The target is the nucleotide exchange factor GrpE from Xanthomonadaceae.

Target sequence: MTQPPAAVTPAVVDLAVDAWKLARLFERVVARLDAGEQGRYVNQARFLLRRIDATLEAAGARLVSIEGQVFEPGQAATPLNLADFDADTPLVVAQMLEPIVMGREGVLRMGTMLLQPRPQGASP

Starting minibinder sequence: SLSKEEKAIAAFAENVLELFEEFEDEIELFDENGNPVSIKEFKELLKKDPVKYVKIRMKQLMDFLEKELAQ

Backbone model:
Amino acid sequence: MTQPPAAVTPAVVDLAVDAWKLARLFERVVARLDAGEQGRYVNQARFLLRRIDATLEAAGARLVSIEGQVFEPGQAATPLNLADFDADTPLVVAQMLEPIVMGREGVLRMGTMLLQPRPQGASP
Amino acid sequence: SLSKEEKAIAAFAENVLELFEEFEDEIELFDENGNPVSIKEFKELLKKDPVKYVKIRMKQLMDFLEKELAQ
Repeated sequence: MTQPPAAVTPAVVDLAVDAWKLARLFERVVARLDAGEQGRYVNQARFLLRRIDATLEAAGARLVSIEGQVFEPGQAATPLNLADFDADTPLVVAQMLEPIVMGREGVLRMGTMLLQPRPQGASP
Repeated sequence: SLSKEEKAIAAFAENVLELFEEFEDEIELFDENGNPVSIKEFKELLKKDPVKYVKIRMKQLMDFLEKELAQ
């Protein structure tokens, strides 16, 4: 009889993804504040993201962002705006909306993302 | 005693509280019935039912932040 690995539950994954989204949203709000206090609030959000990762790692899972990478169709995130672009337009991941959830044996949950054309002058 | 899942959720609850600690005066805390509560009372609610109160708090925080972004 095989003992299943200590598995992260859907409830924990849902909470972790929501907390990740909260931290990312908080970072965007903080970026609109006066520069004198941005650094501390950004560090608080980054600390939350690290605590989320540590908690999930103990349960055998990780959150992954591919923001900034070149778009490839085999990535474990669903682009929500792919239809906005011609098939031959080089694309990069502009924003992760939901992170990829990776388990020990592969992807537990697909992420979601928005794409944009590769920035002018950028290498591959 | 607490299960592995419940311990993970409690850790998330503590992390969420730390994130908003400096915004406590700007973002009110509520119980399940929508009544305002102090940070001390909210922490006690989190201990009793971490999943419920983490979800309630995260929704409140996201709603607040979305309003700030929309102006």

All structures and all gains or losses in binding described here are computed predictions, untested by experiment.

## Mutant 1: I9V/N15H

I9V/N15H leaves the modelled interaction about level with the reference, the best design so far, which here is the starting binder. In the binder's first helix, Val9 reaches the target's Leu15 just as Ile9 does. His15 adds a hydrogen bond to the target's Arg51 but gives up the contact Asn15 makes with its Leu48, perhaps an even trade. Neither edit is kept.

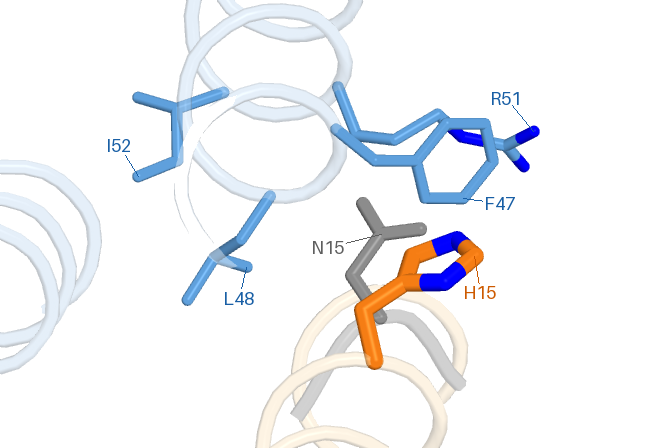
N15H beside the target's Leu48 and Arg51, with the old side chain in gray, the new one in orange and target residues in blue. Each close-up shows one of several predicted models, with close polar atoms joined by dashes; the description keeps to bonds found in a majority of the models.

## Mutant 2: F12Y/M58L

With F12Y/M58L the modelled interaction gets weaker. In the reference, binder Phe12 lies against target Ala16, Ile52 and Thr55, while Met58, in the binder's third helix, spans target Leu15, Asp18, Ala19 and Leu22. The mutant cannot be placed reliably, so its contacts are unknown. A hydroxyl may be awkward in the largely nonpolar first site, or branched leucine may fit the second less well than flexible methionine.

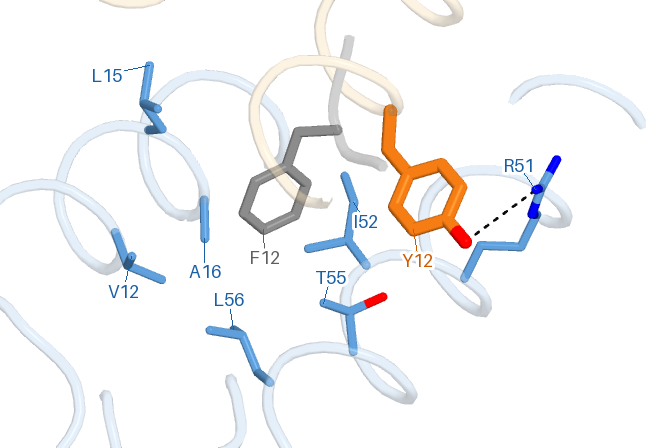
F12Y among the target's Ala16, Ile52 and Thr55.

## Mutant 3: F23N/M58S

The predicted effect of F23N/M58S is strongly negative. Phe23, in the loop after the binder's first helix, normally rests against the target's Tyr41, and binder Met58 covers the target surface from Leu15 to Leu22. Both become small and polar, and no dependable complex emerges. Lost hydrophobic burial is a likely cause, though the cost cannot be divided between the edits.

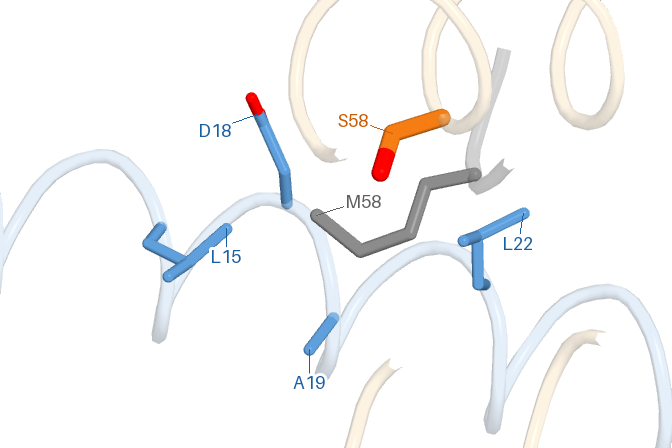
M58S facing the target's Leu15, Asp18, Ala19 and Leu22.

## Mutant 4: A11I/Q71E

A11I/Q71E has an essentially neutral predicted effect. Binder Ala11 only grazes the target's Thr55, and the larger isoleucine merely brushes that residue and Arg51. At the binder's C-terminus, Glu71 stays as marginal to the target's Arg32 as glutamine is, despite the complementary charge. Both positions appear peripheral, and the starting design remains the reference.

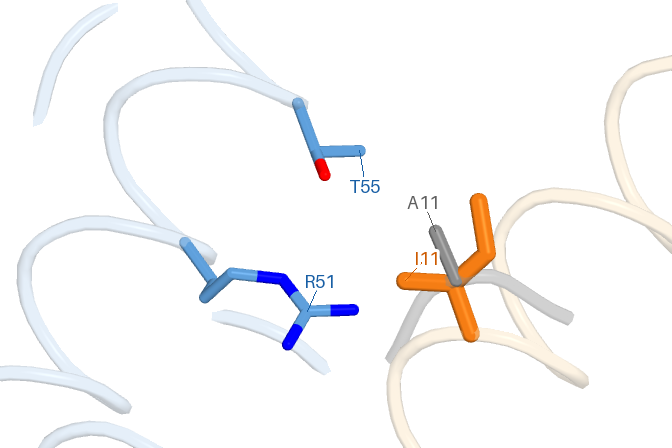
A11I near the target's Arg51 and Thr55.

## Mutant 5: K4P/F12L

K4P/F12L makes the modelled interaction stronger. Binder Leu12 retains phenylalanine's contacts with target Ala16, Ile52 and Thr55 and adds Leu15, suggesting that an aliphatic side chain fits well here. Binder Pro4 loses lysine's faint touch on target Ala6, but proline is often comfortable at the start of a helix, so either edit could contribute.

Elsewhere, binder Met62 picks up target Lys21 and binder Gln71 gains a backbone hydrogen bond to target Arg32, while binder Lys55 leaves target Leu15. This mutant becomes the reference.

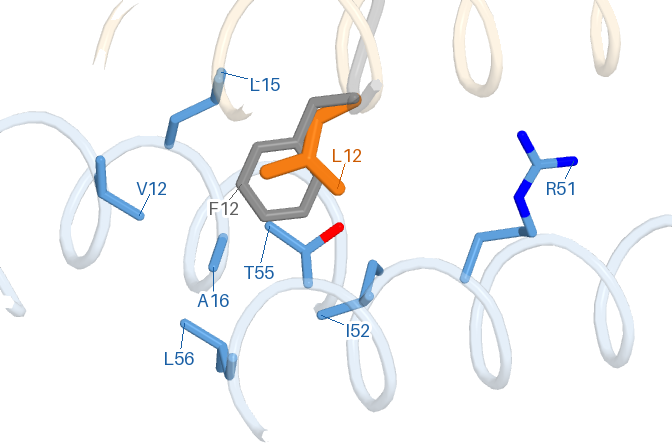
F12L among the target's Leu15, Ala16, Ile52 and Thr55.

## Mutant 6: L2M/F23L

For L2M/F23L, the predicted effect is negative. Binder position 2 makes no lasting contact with either side chain. Binder Phe23, however, sits against the target's Phe26 and Tyr41, and leucine holds on to neither. The neighboring binder Glu22 also shifts its hydrogen bond from target Tyr41 to Gln44. The lost aromatic packing is the more plausible cause, which would mean that hydrophobicity alone is insufficient at position 23.

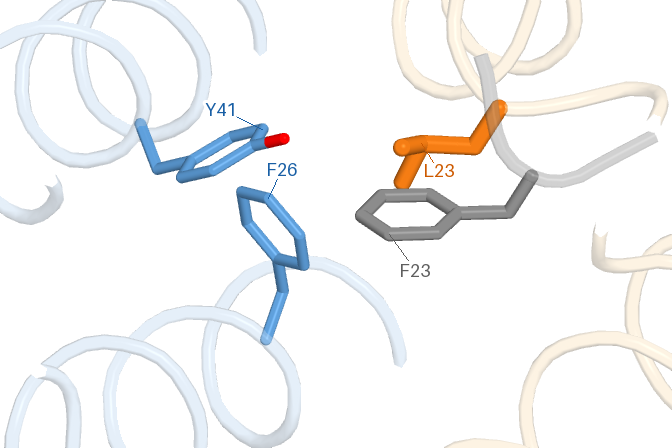
F23L beside the target's Phe26 and Tyr41.

## Mutant 7: V16E/F20N

V16E/F20N leaves the modelled interaction much weaker. In the reference, binder Phe20 leans on target Leu22 and Phe26, and binder Val16 lies just within reach of target Ala19, Leu22 and Leu48. The mutant's position on the target is uncertain. Keeping the old arrangement would put a carboxylate and an amide against nonpolar side chains, which probably cannot repay the cost of stripping away their water.

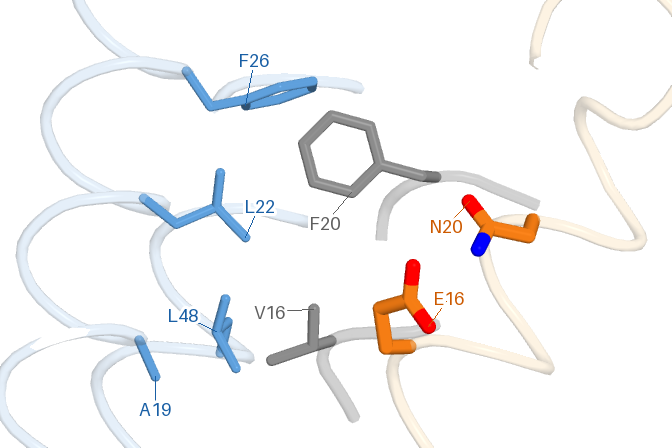
V16E/F20N laid onto the reference's pose, with the target's Ala19, Leu22, Phe26 and Leu48.

## Mutant 8: E22F/L69Y

E22F/L69Y has a large negative predicted effect. Phenylalanine cannot reproduce binder Glu22's salt bridge to target Arg40 or its hydrogen bond to target Tyr41. Near the end of the third helix, binder Leu69 fits against target Leu25, Arg28 and Val29, with a backbone hydrogen bond to Arg32, and tyrosine may be too bulky there. Without a trustworthy model of the new complex, both explanations remain inferences.

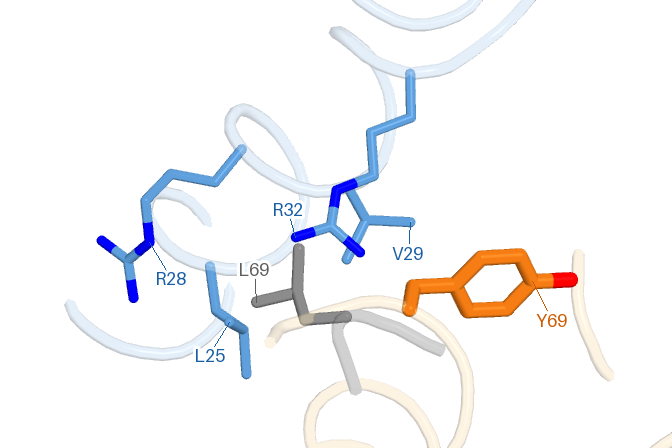
L69Y by the target's Leu25, Arg28, Val29 and Arg32.

## Mutant 9: F20Y/M58K

Under F20Y/M58K the modelled interaction gets far weaker, and the binder finds no well-defined placement. Binder Phe20 normally meets target Leu22 and Phe26, whose side chains offer a hydroxyl no good partner. Lysine at binder position 58 might seem suited to target Asp18, but methionine's other target neighbors are Leu15, Ala19 and Leu22, and burying a charge among them is probably costly.

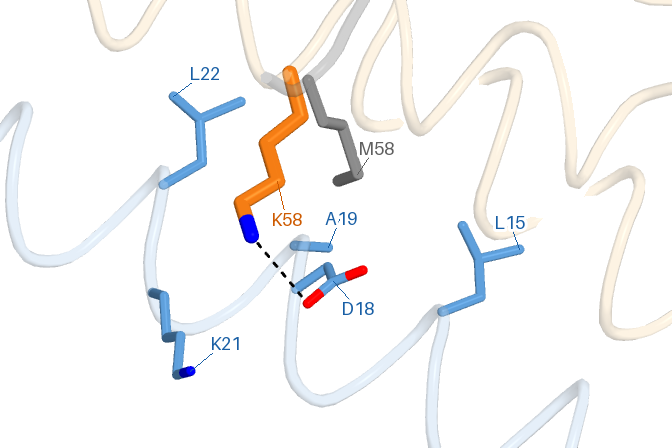
M58K with the target's Leu15, Asp18, Ala19, Lys21 and Leu22.

## Mutant 10: F23V/E66M

The predicted effect of F23V/E66M is sharply negative. In the reference, binder Phe23 contacts target Phe26 and Tyr41, and binder Glu66 lies against target Leu25. The new complex is too uncertain to read. Since leucine at position 23 already loses the aromatic pair, the shorter valine probably does too, although a cost from Met66 cannot be excluded.

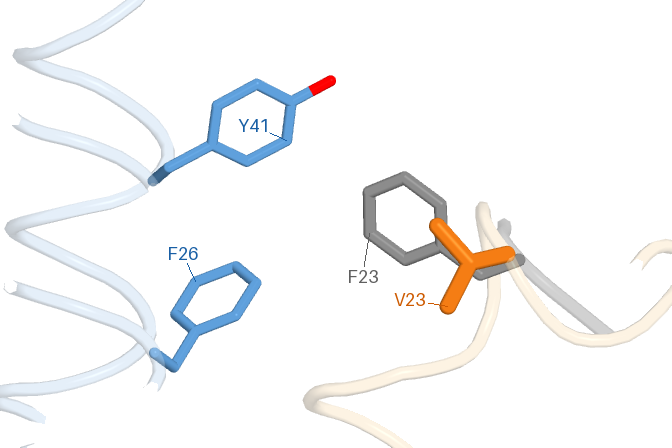
F23V opposite the target's Phe26 and Tyr41.

## Mutant 11: F20Y/L69N

F20Y/L69N makes the modelled interaction a great deal weaker, with no reliable bound arrangement. Tyrosine again brings a hydroxyl to the binder position facing target Leu22 and Phe26, while asparagine removes the nonpolar surface that binder Leu69 presents to target Leu25, Arg28 and Val29. Both mutants containing F20Y fare badly, but each alters another interface residue too, so tyrosine's own share is unknown.

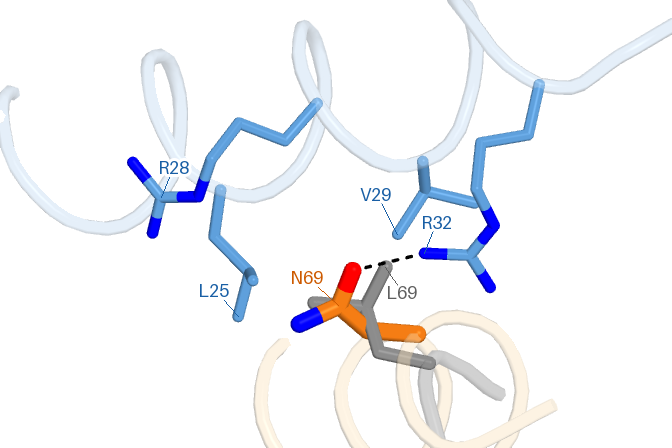
L69N alongside the target's Leu25, Arg28, Val29 and Arg32.

## Mutant 12: L12Y/E22T

With L12Y/E22T, the predicted effect is negative. The model does not settle how this mutant sits, leaving only the old contacts as a guide. Binder Leu12 nestles among target Leu15, Ala16, Ile52 and Thr55, where tyrosine may be too large or too polar, as suspected for mutant 2. Threonine at binder position 22 also lacks the charge and reach with which glutamate engages target Arg40 and Tyr41.

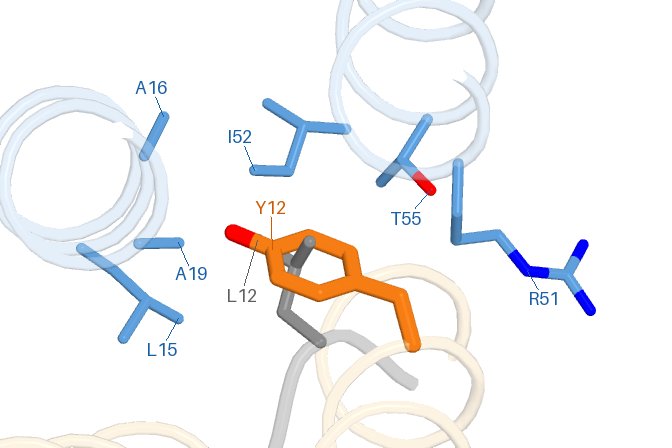
L12Y among the target's Leu15, Ala16, Ile52 and Thr55.

## Mutant 13: L19Y/L69D

L19Y/L69D yields a weaker modelled interaction. Binder Tyr19 keeps leucine's contacts with target Gln44 and Leu48 but loses Phe26. Binder Asp69 forms salt bridges with target Arg28 and Arg32, retaining target Leu25 and the backbone hydrogen bond, yet it no longer covers target Val29. The hydrogen bond from binder Glu22 to target Tyr41 also goes. The new ion pairs, probably exposed to water, seem not to make up for the lost nonpolar packing.

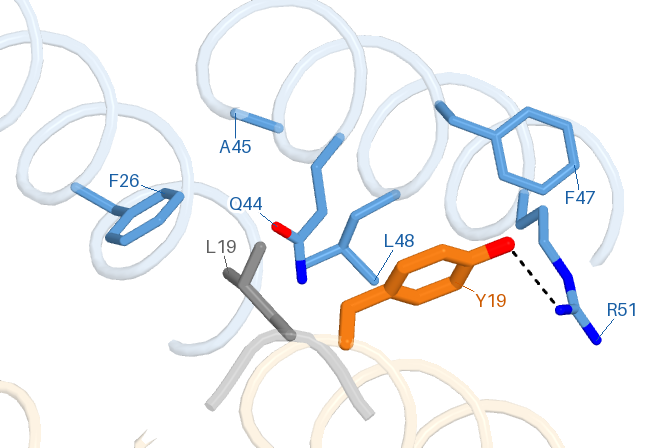
L19Y near the target's Phe26, Gln44 and Leu48.

## Mutant 14: F23I/L65Q

For F23I/L65Q, the modelled interaction gets much weaker, and the binder's placement becomes doubtful. Binder Leu65 ordinarily sits on a wholly hydrophobic patch, the target's Leu25, Phe26 and Val29, which should suit a glutamine amide poorly. Isoleucine at binder position 23 removes the ring that meets target Phe26 and Tyr41. Together the edits may uncover the target's Phe26 from both sides.

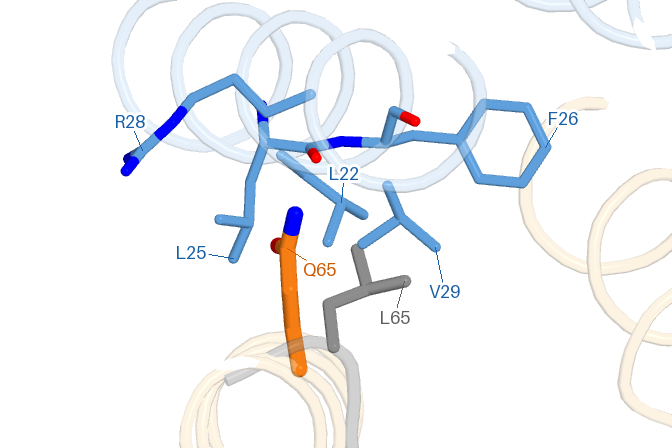
L65Q laid onto the reference's pose, with the target's Leu25, Phe26 and Val29.

## Mutant 15: R57I/E68Q

The predicted effect of R57I/E68Q is strongly positive. Binder position 57 has no persistent target contact before or after, and Gln68 stays on target Val29 while losing Glu68's backbone hydrogen bond to target Arg32. Binder Val16 now packs against target Leu22, but binder Leu12 loses target Thr55, binder Met58 loses target Ala19, and binder Glu22 loses its hydrogen bond to target Tyr41.

These contacts do not explain so large a gain. Isoleucine might improve the binder's internal packing, but that is conjecture. Both edits are carried into the new reference.

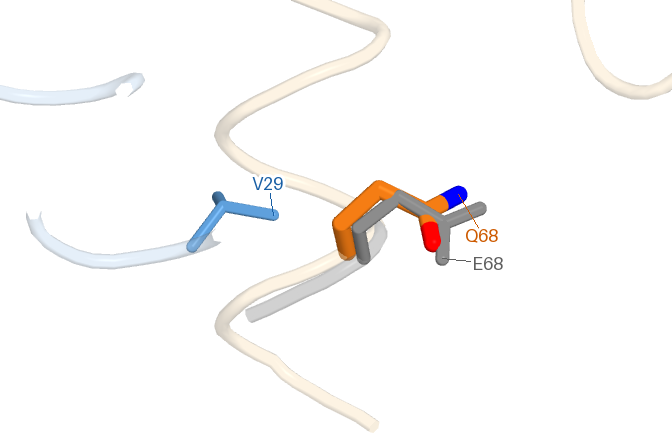
E68Q next to the target's Val29.

## Mutant 16: F20L/E66M

F20L/E66M makes the modelled interaction far weaker. Binder Leu20 fails to hold target Leu22 and Phe26 as phenylalanine does, whereas binder Met66 firms up a glancing contact with target Leu25. The first helix appears to readjust: binder Ala8, Leu12 and Asn15 gain interactions, while binder Val16, Leu19 and Glu22 lose their packing against target Leu48, Gln44 and Tyr41, respectively. This suggests that Phe20 anchors that end of the helix, though E66M is never tested alone.

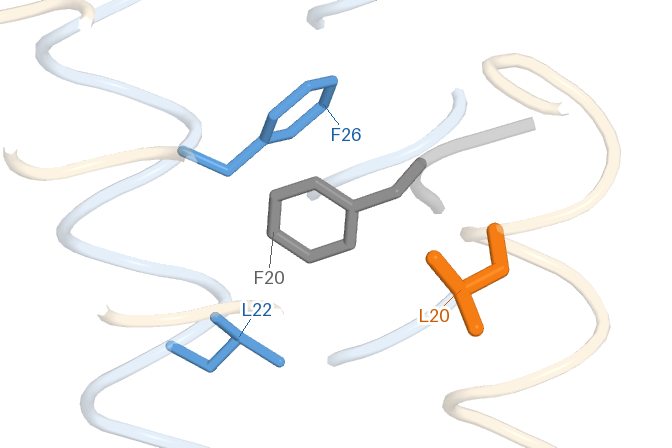
F20L facing the target's Leu22 and Phe26.

## Mutant 17: I9L/E22I

I9L/E22I carries a negative predicted effect. Binder Leu9 keeps target Leu15 and extends to Ala11 and Val12. Binder Ile22 lies against target Tyr41 and Gln44, but the salt bridge to Arg40 is gone. Binder Ala8, Leu12 and Asn15 again gain interactions, while binder Val16 leaves target Leu22 and Leu48, and binder Leu19 leaves target Gln44. Extra contact early in the helix apparently cannot offset the missing charge pair and looser center.

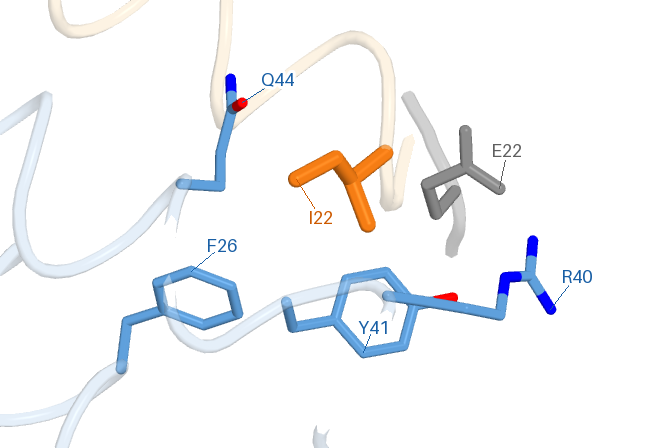
E22I with the target's Arg40, Tyr41 and Gln44.

## Mutant 18: L12F/N15Q

With L12F/N15Q, the modelled interaction becomes much weaker. The restored binder Phe12 keeps target Leu15 and Ile52 but exchanges Ala16 for Ala19 and Arg51, and binder Gln15 only skims the Arg51 that asparagine packs against. Binder Leu19 gains target Leu48, and binder Met58 regains target Ala19, so the contacts alone hardly account for the size of the drop. A preference for leucine at position 12 would agree with mutant 5, although neither mutant isolates it.

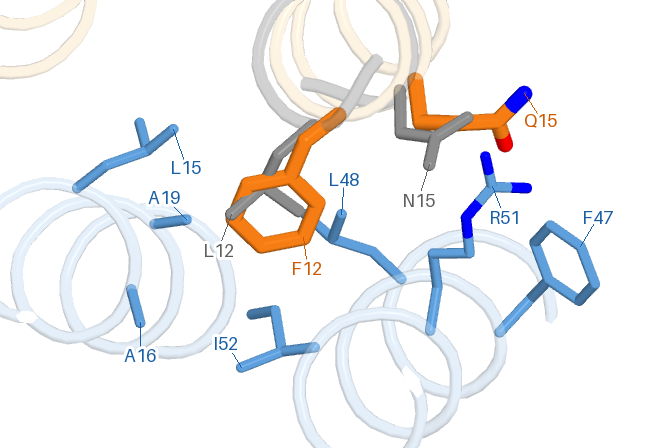
L12F/N15Q amid the target's Leu15, Ala16, Ala19, Arg51 and Ile52.

## Mutant 19: L19G/E66P

The predicted effect of L19G/E66P is negative, and the binder docks differently. Glycine removes the side chain with which binder Leu19 meets target Phe26, Gln44 and Ala45. Binder Pro66 now touches target Arg51, whereas Glu66 only brushes target Leu25. Glycine and proline both tend to destabilize helices from within, so the rearrangement may reflect a disturbed binder as well as lost packing. Neither edit is kept.

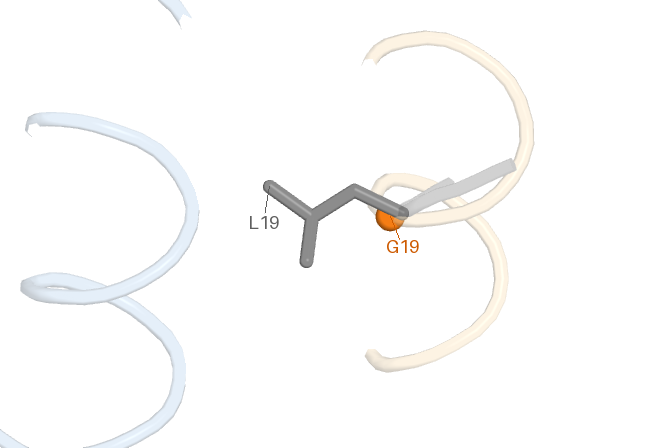
L19G with the old binder laid onto the new pose, where no target residue is near enough to draw.

## The best design and what the target favors

The best design is mutant 15, which carries K4P/F12L/R57I/E68Q relative to the start. Its modelled interaction is far stronger than the starting binder's, and its interface is confidently predicted.

Final sequence: SLSPEEKAIAALAENVLELFEEFEDEIELFDENGNPVSIKEFKELLKKDPVKYVKIIMKQLMDFLEKQLAQ

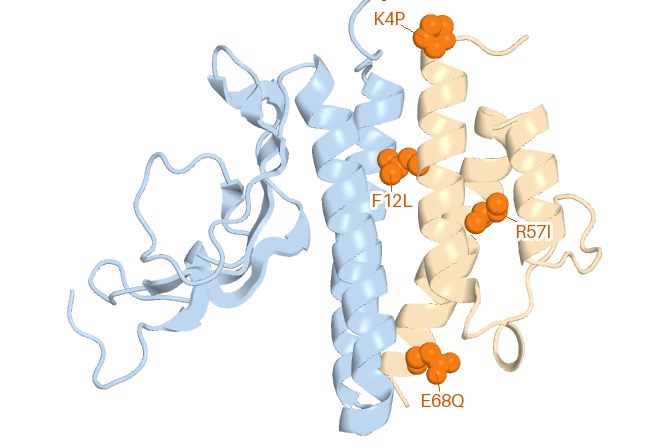
The whole final complex, with the target in pale blue, the binder in pale orange and side chains that differ from the start as orange spheres.

The predictions favor a continuous hydrophobic face over the target's Leu15, Leu22, Leu25, Phe26 and Val29, extending to its Leu48 and Ile52. Because the edits come in pairs, preferences at single positions are inferred. On the binder, they point to aliphatic side chains at Leu12, Val16 and Leu19, phenylalanine at 20 and 23, flexible methionine at 58, and leucine at 65 and 69. Binder Val54, Leu61 and Met62 complete that face but are untested. At the rim, the models favor keeping binder Glu22 opposite target Arg40. They also favor Ile57 with Gln68 in the binder, for reasons the contacts leave open, while binder positions 9, 11, 15 and 71 tolerate some variation.

The predictions argue against charged or polar groups in the hydrophobic face, aromatic bulk at binder position 12, smaller replacements for Phe20 or Phe23, and glycine or proline within the contacting helices. They also discourage giving up nonpolar packing for new salt bridges at the edge.